Engineer: A tryptophan in a loop marks this site, alongside a stretch of strand carrying two tyrosines. The target is a concanavalin A-like lectin/glucanases superfamily protein, and the design is a 77-residue minibinder.

Target sequence: MTIDTATFTPIWSEEFDAPIEWGAIWVGDRTSAYRYCDHNPDDNKLDWLDPACVTVSGGVATFTATPAGRTLENGLQAWRTGLLTTEYSAEGFQVRTGDHVETRVKLPSGTGAWPALWTWRDGGNEVDSFEYHPDNPNLLELSNNVNRASTYYTDADAIAPDRWVTVGTTYGARSVEWYVNGACVFSDGTGVGDDWSAYPILNLSLSAGQWHPAPCDPAPITFAVDHLRVYREAARW

Starting binder: MRYVDLLSPKMKEQIRELAEKARAEGGREPTDDEVAFTSLFVSAVSADQKGVYTEEDMKAIFQELAEEALEDMEAEQ

A model of the two together, with the target as the first chain:
């Protein structure tokens, strides 16, 4: 959907004003995107999911990753970290074609951090609203994996370690559009099709070192989220 | 100014290794590792301005970096 600037219909939001009630809106101990549900070593990730790694205070969700004391299937040492998915929750909320999502996040500075807002369903339907790696401090990765469109956006004024940034994505049928601080920065011209839906995911992954460095010491790594809001044109009811 | 002239000393060492591997494997598209390296270069040189770089842009930039690195290595004999 392209949000008409004159039309605005918020349909779903998470403001993190109260502690997470696990299982109602959010699930944090598994995703169907991970081979082992709570860890995914084949995808350059040290993640081992633990809902306790996501805490809420003052309208902010903080994802805190620490060494897990576990060995992954590939012999690497896991990190305990956080993930929020609507998949498997009682509500089961999904974004769909035409929706616009907005999140405001504080980008991490810890080496090995790999935060993202993305979508998943049925072994695919993935659109990445952003991926970030602090070793690329001023760069967001933007991807539509429904139609294999990827872009790297650089903006030192908006994107930096330990800085808040607002990221948005419109899942248009014929073009996915990405927003940084309210401005459209890329349109892929391919979209997600007329009949797409997926579960939104916010998470902090840890790089295993293949493309970006892994964590270099055991100090905790943090990532913060202020909100997730979903907008949809008014439905005819 | 050539792209390799903008690299840090560490990145100059890295591009030489990557360029040798790409030459040895000849005729293939740039790999995910080569694109990841190129994203570090792009991030470094775009620090004070905005940029949009598609995957095709990244592959083209890598190919230029690799060619320039190989030219320097051959000139050094």
């Amino acid at each position: 959907m392209t949000i008409d600037t004159a039309t605005f219909t918020p349909i779903w939001s998470e403001e993190f004003d109260a502690p997470i009630e696990w299982g109602a809106i959010w699930v944090g101990d598994r995703t169907s995107a991970y081979r082992y549900c709570d860890h995914n070593p084949d995808d350059n990730k040290l993640d081992w999911l633990d809902p306790a790694c996501v805490t809420v205070s003052g309208g902010v969700a903080t994802f805190t990753a620490t060494p897990a004391g576990r060995t992954l299937e590939n012999g690497l040492q896991a990190w305990r970290t956080g993930l929020l998915t609507t998949e498997y929750s009682a509500e089961g909320f999904q974004v769909r074609t035409g929706d616009h999502v907005e999140t405001r996040v504080k980008l991490p500075s810890g080496t090995g951090a790999w935060p993202a807002l993305w979508t998943w369903r049925d072994g695919g339907n993935e659109v990445d609203s952003f991926e970030y790696h602090p070793d690329n401090p001023n760069l967001l990765e933007l991807s539509n994996n429904v139609n294999r469109a990827s872009t790297y956006y650089t903006d030192a004024d908006a994107i930096a370690p330990d800085r808040w940034v607002t990221v948005g994505t419109t899942y248009g049928a014929r073009s996915v559009e990405w927003y940084v601080n309210g401005a459209c920065v890329f349109s892929d011209g391919t979209g997600v099709g007329d009949d797409w839906s997926a579960y939104p995911i916010l998470n902090l992954s840890l790089s295993a070192g293949q493309w970006h460095p892994a964590p270099c010491d055991p100090a905790p790594i943090t990532f913060a989220v202020d909100h997730l809001r979903v907008y949809r044109e008014a439905a005819r009811w | 100014m050539r792209y390799v002239d903008l690299l840090s000393p560490k990145m100059k060492e890295q591009i030489r290794e990557l360029a040798e591997k790409a030459r040895a494997e000849g005729g293939r598209e740039p790999t995910d590792d080569e694109v990841a390296f190129t994203s570090l270069f792009v991030s470094a040189v775009s620090a004070d301005q905005k940029g949009v770089y598609t995957e095709e842009d990244m592959k083209a930039i890598f190919q230029e970096l690799a060619e320039e690195a190989l030219e320097d290595m051959e000139a050094e004999q």

How do they meet?

Analyst: Every structure and outcome here comes from computation, not measurement. The binder's second helix lies against target W211, Y152, N136 and L139. Its short strand pairs with the target's, binder G51 and Y53 making backbone hydrogen bonds with target T154 and Y152.

Engineer: Call the best design so far the parent. What happens with D33K and S46Q, both in helix 2?

Analyst: Predicted affinity decreases sharply, and the candidate cannot be placed reliably on the target. In the parent, D33 hydrogen-bonds to target W211 and S46 rests against target T154. Reversing a charge or lengthening a small side chain could disrupt those contacts, but the effects can't be separated.

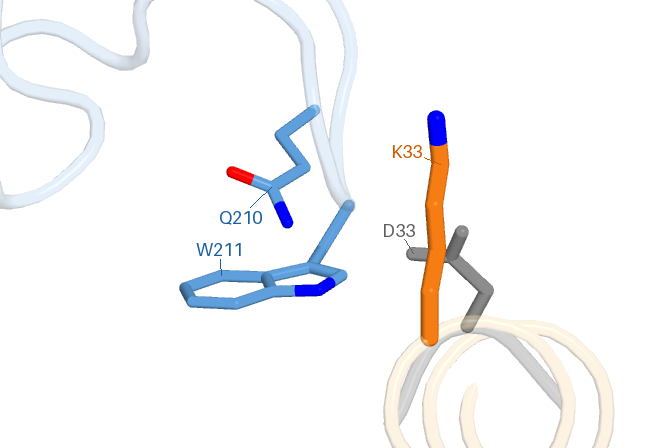
D33K overlaid on the parent's pose near target Q210 and W211, with the old side chain gray, the new one orange and target residues blue. Throughout, dashed lines are the polar contacts of just the one model drawn; the text goes by what most predictions agree on, which may be fewer bonds.

Engineer: What about S39A, in the same helix?

Analyst: It is predicted to bind better and becomes the parent. Alanine keeps the contact with target Y152 but gives up serine's hydrogen bond to target N136, while binder L40 eases away from target D135. A methyl group may suit the aromatic neighbor better than a hydroxyl, and alanine also favors a helix.

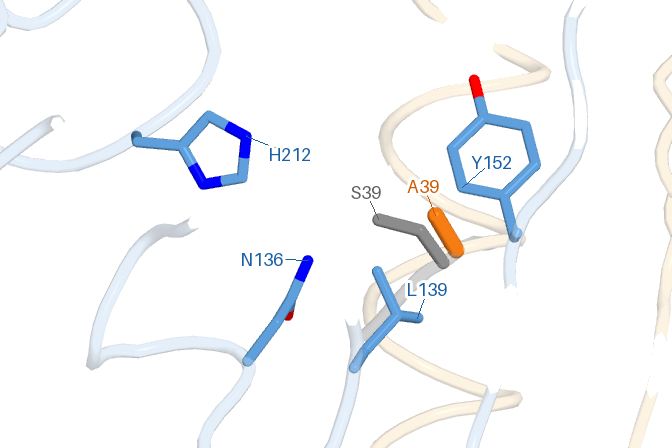
S39A with target N136, L139, Y152 and H212.

Engineer: And V35A in helix 2, together with E55D in helix 3?

Analyst: The pair is expected to reduce affinity greatly, leaving no dependable binding position. The parent's V35 lies against target Y152, and its E55 pairs backbone to backbone with target S150. Both side chains get shorter, and either change could be responsible.

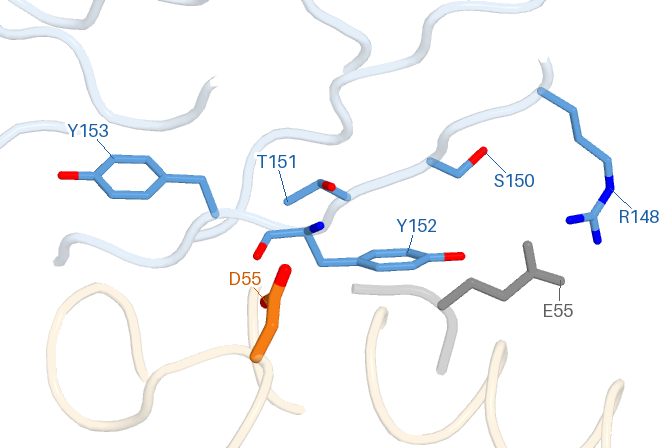
E55D superimposed on the parent's pose, with target R148, S150, T151, Y152 and Y153.

Engineer: What does E55D do alone?

Analyst: Predicted affinity decreases, though less steeply. The backbone bond to target S150 survives and aspartate adds packing there, so the contacts don't explain the loss. Aspartate's weaker preference for helices might. The comparison suggests that V35A contributes to the pair's larger drop.

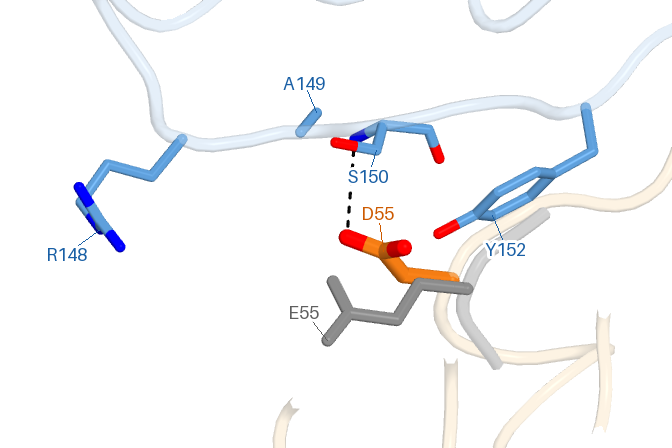
E55D beside target R148, A149, S150 and Y152.

Engineer: How does V42L, in helix 2, fare?

Analyst: That candidate is predicted to bind far worse. Valine only grazes target T154, and leucine holds no lasting contact with the target. So small a lost contact hardly accounts for the result; perhaps the larger side chain disturbs the binder's own packing.

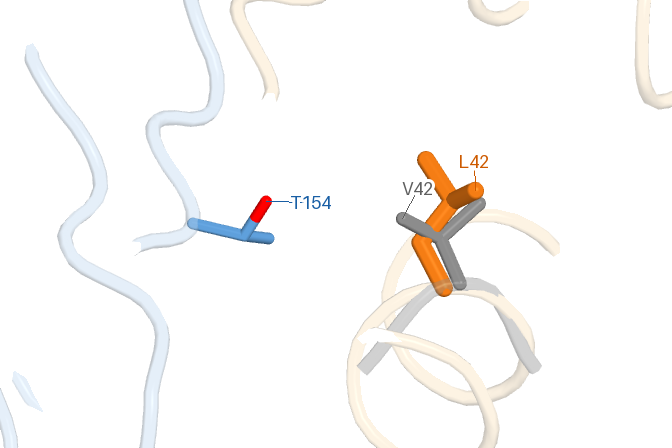
V42L near target T154.

Engineer: What about P30L, in the loop before helix 2?

Analyst: A large decrease in predicted affinity follows, and the binder's placement becomes uncertain. P30 has no persistent target contact, so any explanation is indirect. Proline restricts the backbone and may help position the start of the binding helix.

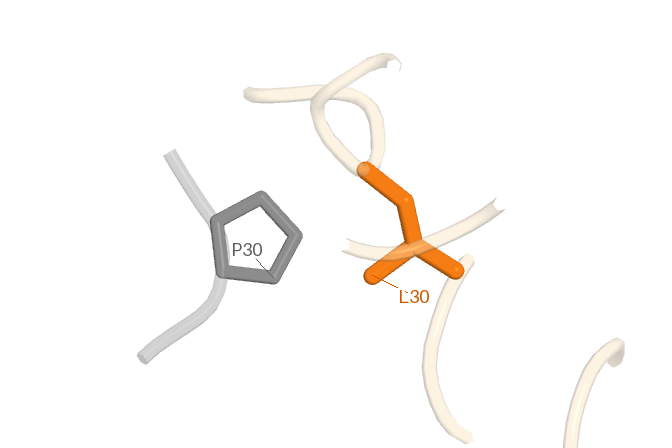
P30L laid onto the parent's pose, with no target residue close enough to draw.

Engineer: And V52F, in the binder's strand?

Analyst: It is expected to reduce affinity substantially. Valine sits against target Y153 and F186, whereas phenylalanine keeps F186 and trades Y153 for T151. New hydrogen bonds, from binder S43 to target N138 and binder Y53 to target T151, don't compensate. Compact, strand-favoring valine probably fits those aromatic residues better.

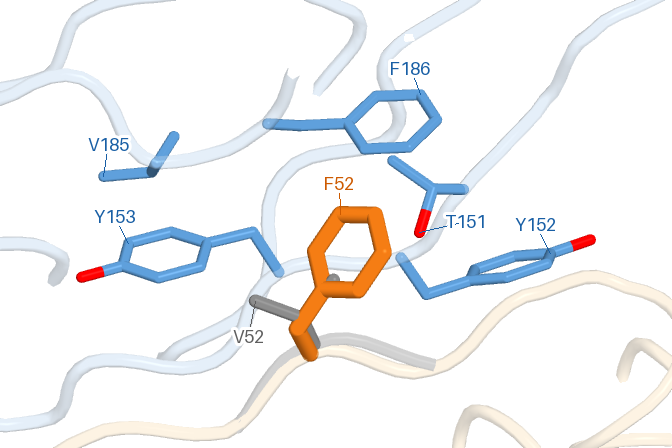
V52F among target T151, Y152, Y153, V185 and F186.

Engineer: What happens with K50A, in the loop before that strand?

Analyst: Predicted affinity decreases steeply. Lysine lies against target D155, where its positive charge could complement the acid. Alanine touches both D155 and target Y153, but the binder shifts, suggesting that lysine helps hold the alignment.

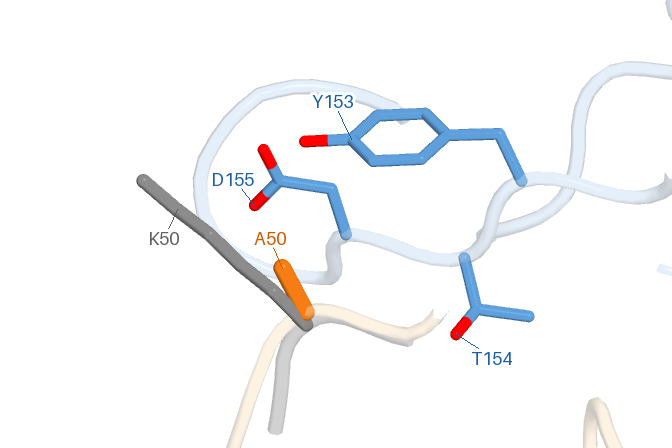
K50A with target Y153, T154 and D155.

Engineer: How about L40A, in helix 2?

Analyst: This change is expected to enhance affinity, and it joins S39A in the parent. Leucine only brushes target D135 and N136, and alanine still brushes N136. The gain may come from removing a large hydrophobic group that finds little to pack against beside these polar residues.

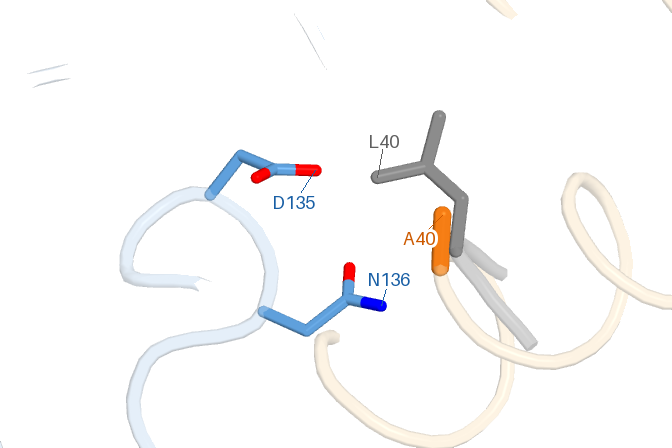
L40A beside target D135 and N136.

Engineer: What does V42Y do in that helix?

Analyst: The candidate is predicted to bind much worse. Tyrosine loses valine's faint contact with target T154 and makes no stable replacement. Elsewhere, packing on target W211 passes from binder D32 to D33, and binder Q49 gains a backbone bond to T154. Binder S46 and T54 lose their packing on target T154 and F186, respectively. As with leucine, extra bulk here seems to unsettle the fit.

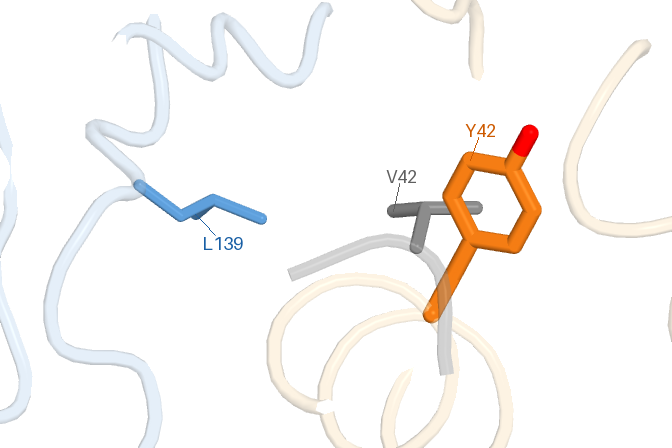
V42Y near target L139.

Engineer: And V35L, earlier in the helix?

Analyst: Predicted affinity is about the same, so the parent keeps valine. Leucine touches target Y152 more lightly, and binder V52 loses contact with target F186. The position apparently tolerates a larger hydrophobic side chain without benefiting from it.

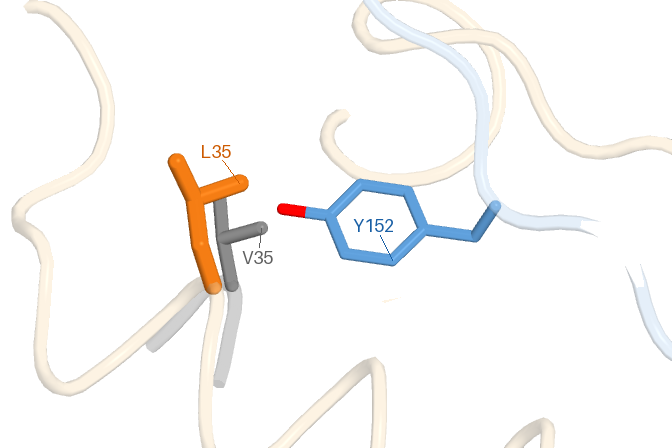
V35L next to target Y152.

Engineer: What about S43N, also in helix 2?

Analyst: It is predicted to bind about equally well, and serine stays. Asparagine retains the packing against target N136 and L139, adds N138, and hydrogen-bonds to the backbones of N138 and L139. Those bonds may only repay the cost of taking the polar groups out of water.

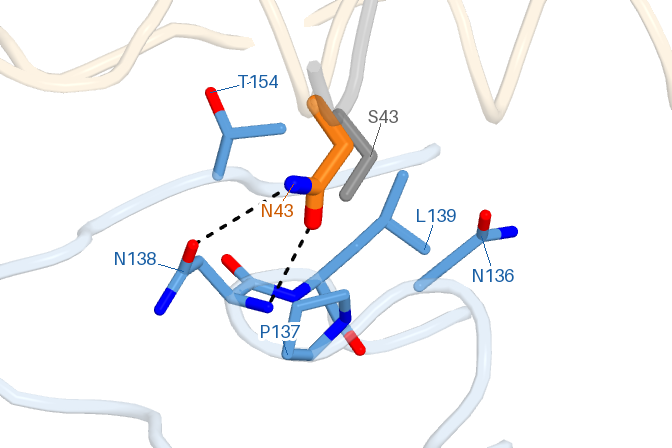
S43N with target N136, P137, N138, L139 and T154.

Engineer: How does E55L, in helix 3, compare?

Analyst: Expected affinity is essentially unchanged, and the change isn't kept. Leucine makes the same backbone bond to target S150, so the negative charge appears dispensable. Glutamate and leucine both suit helices better than aspartate does, which could explain the pattern at this position.

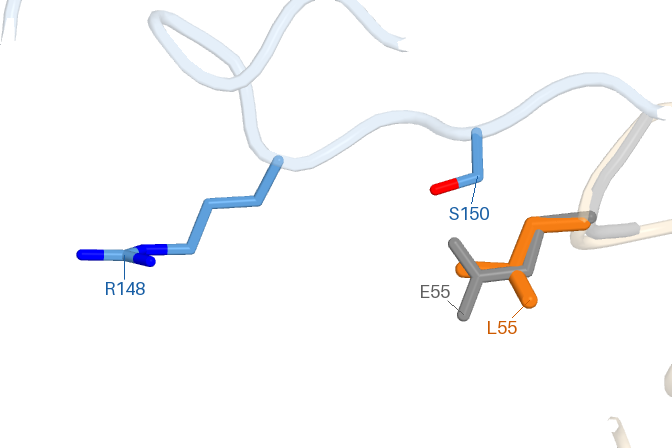
E55L beside target R148 and S150.

Engineer: What happens with K50L, in the loop?

Analyst: Predicted affinity decreases greatly. The contact with target D155 disappears, leucine finds no consistent partner, and the binder adopts a different pose. Hydrophobic bulk seems no substitute for lysine's reach and charge.

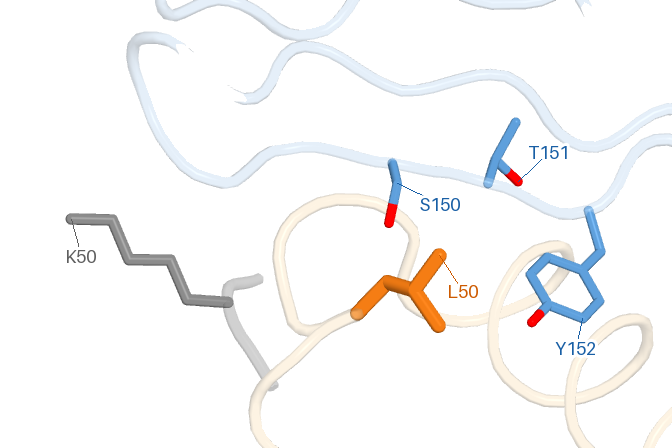
K50L with the parent laid onto the new pose, near target S150, T151 and Y152.

Engineer: And S43Y, in helix 2?

Analyst: That is expected to reduce affinity sharply. Tyrosine keeps target N136 but exchanges L139 for P137 and N138. Binder S46 loses its packing on target T154, while binder Q49 gains a backbone bond there and binder D33 packs against target W211. Since asparagine is tolerated, the ring is probably too large to seat well against this loop.

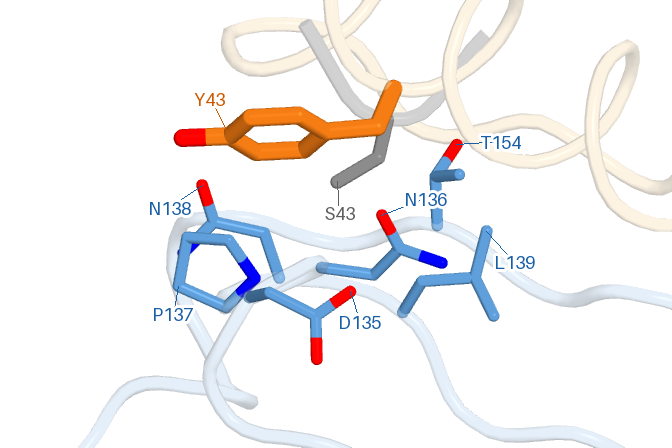
S43Y among target D135, N136, P137, N138, L139 and T154.

Engineer: What does K50A do now that the parent carries L40A?

Analyst: Again it is predicted to bind far worse. This time the binder sits differently, with alanine against target Y179 instead of D155. Every replacement of K50 moves the binder, which supports the inference that lysine helps locate it.

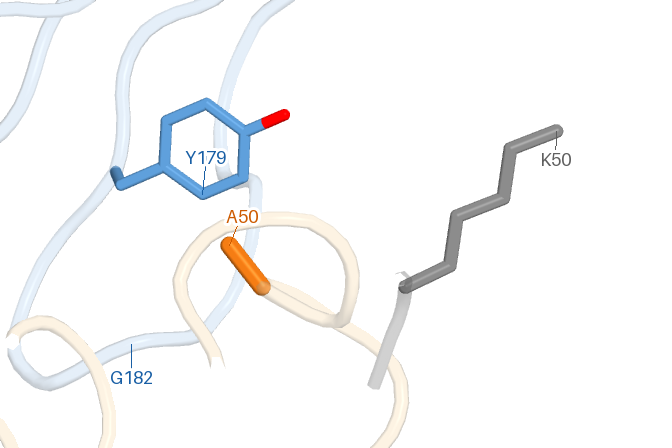
K50A with the parent superimposed on the new pose, near target Y179 and G182.

Engineer: How about Y53I, in the strand?

Analyst: There is a large decrease in predicted affinity. Isoleucine preserves the backbone pairing with target Y152 and adds a backbone bond to target T151, but neighboring binder T54 loses target F186. That loss may matter, or the tyrosine ring may support the binder's own fold. Strand pairing alone seems insufficient.

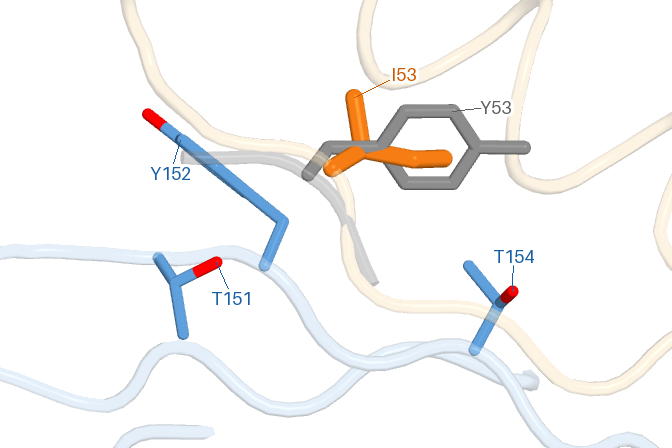
Y53I with target T151, Y152 and T154.

Engineer: What about D32E together with A40Q, both in helix 2?

Analyst: Predicted affinity increases, and both changes are kept. E32 rests against target W211 as aspartate does, and Q40, like alanine, only skims target N136. The new contacts lie elsewhere: the side chain and backbone of binder S43, and the backbone of binder S46, hydrogen-bond to target N138. The helix may settle more favorably against that loop, but neither change can take the credit alone.

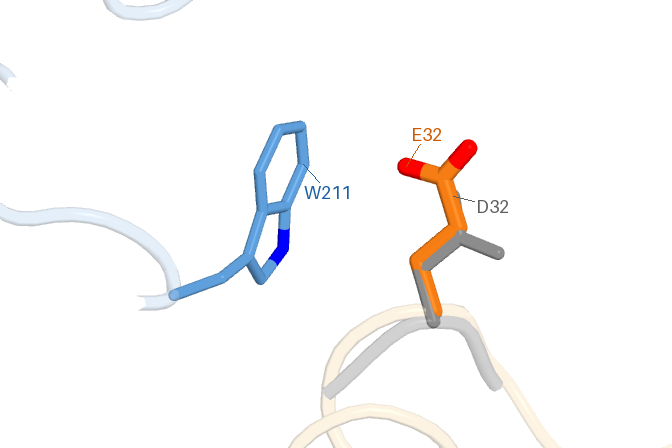
D32E beside target W211.

Engineer: Which candidate is best overall?

Analyst: That one, which differs from the start by D32E, S39A and L40Q. It is predicted to bind far better than the starting design, with a confidently modelled interface.

Final binder: MRYVDLLSPKMKEQIRELAEKARAEGGREPTEDEVAFTAQFVSAVSADQKGVYTEEDMKAIFQELAEEALEDMEAEQ

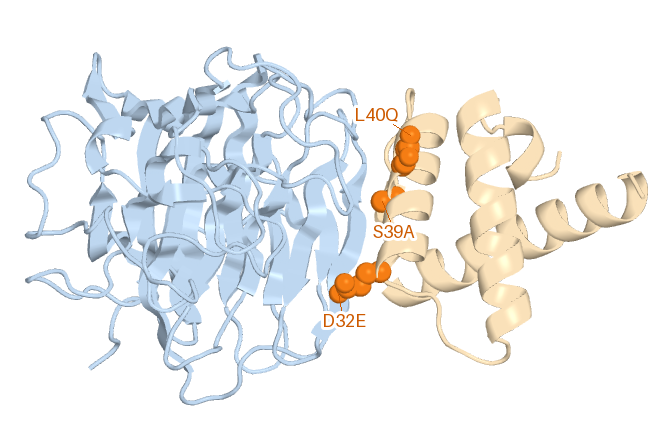
The whole final complex, with the target pale blue, the binder pale orange and the side chains that differ from the start as orange spheres.

Engineer: So what does this target want from a binder?

Analyst: The predictions favor a paired strand with a closely fitting helix beside it. The backbones of binder G51, Y53 and E55 bond to target T154, Y152 and S150. Around that pairing, they favor lysine at binder position 50 against target D155, compact valine at 52 against target Y153 and F186, and tyrosine at 53, with T54 also reaching F186. Position 55 accepts glutamate or leucine more readily than aspartate.

On the helix, acidic E32 and D33 and small A36 meet target W211. Nonpolar V35 and A39, joined by M58 from helix 3, cover target Y152. Small polar S43 and S46 engage target N138, with asparagine also tolerated at 43. Position 40 hardly meets the target, and the better candidates carry alanine or glutamine there in place of leucine.

The predictions argue against enlarging V42, putting aromatic rings at 43 or 52, and replacing K50. They also disfavor P30L, Y53I, and the pairs D33K with S46Q and V35A with E55D. Added hydrogen bonds alone are a poor guide to predicted affinity here, and residues with little or no target contact can still matter greatly.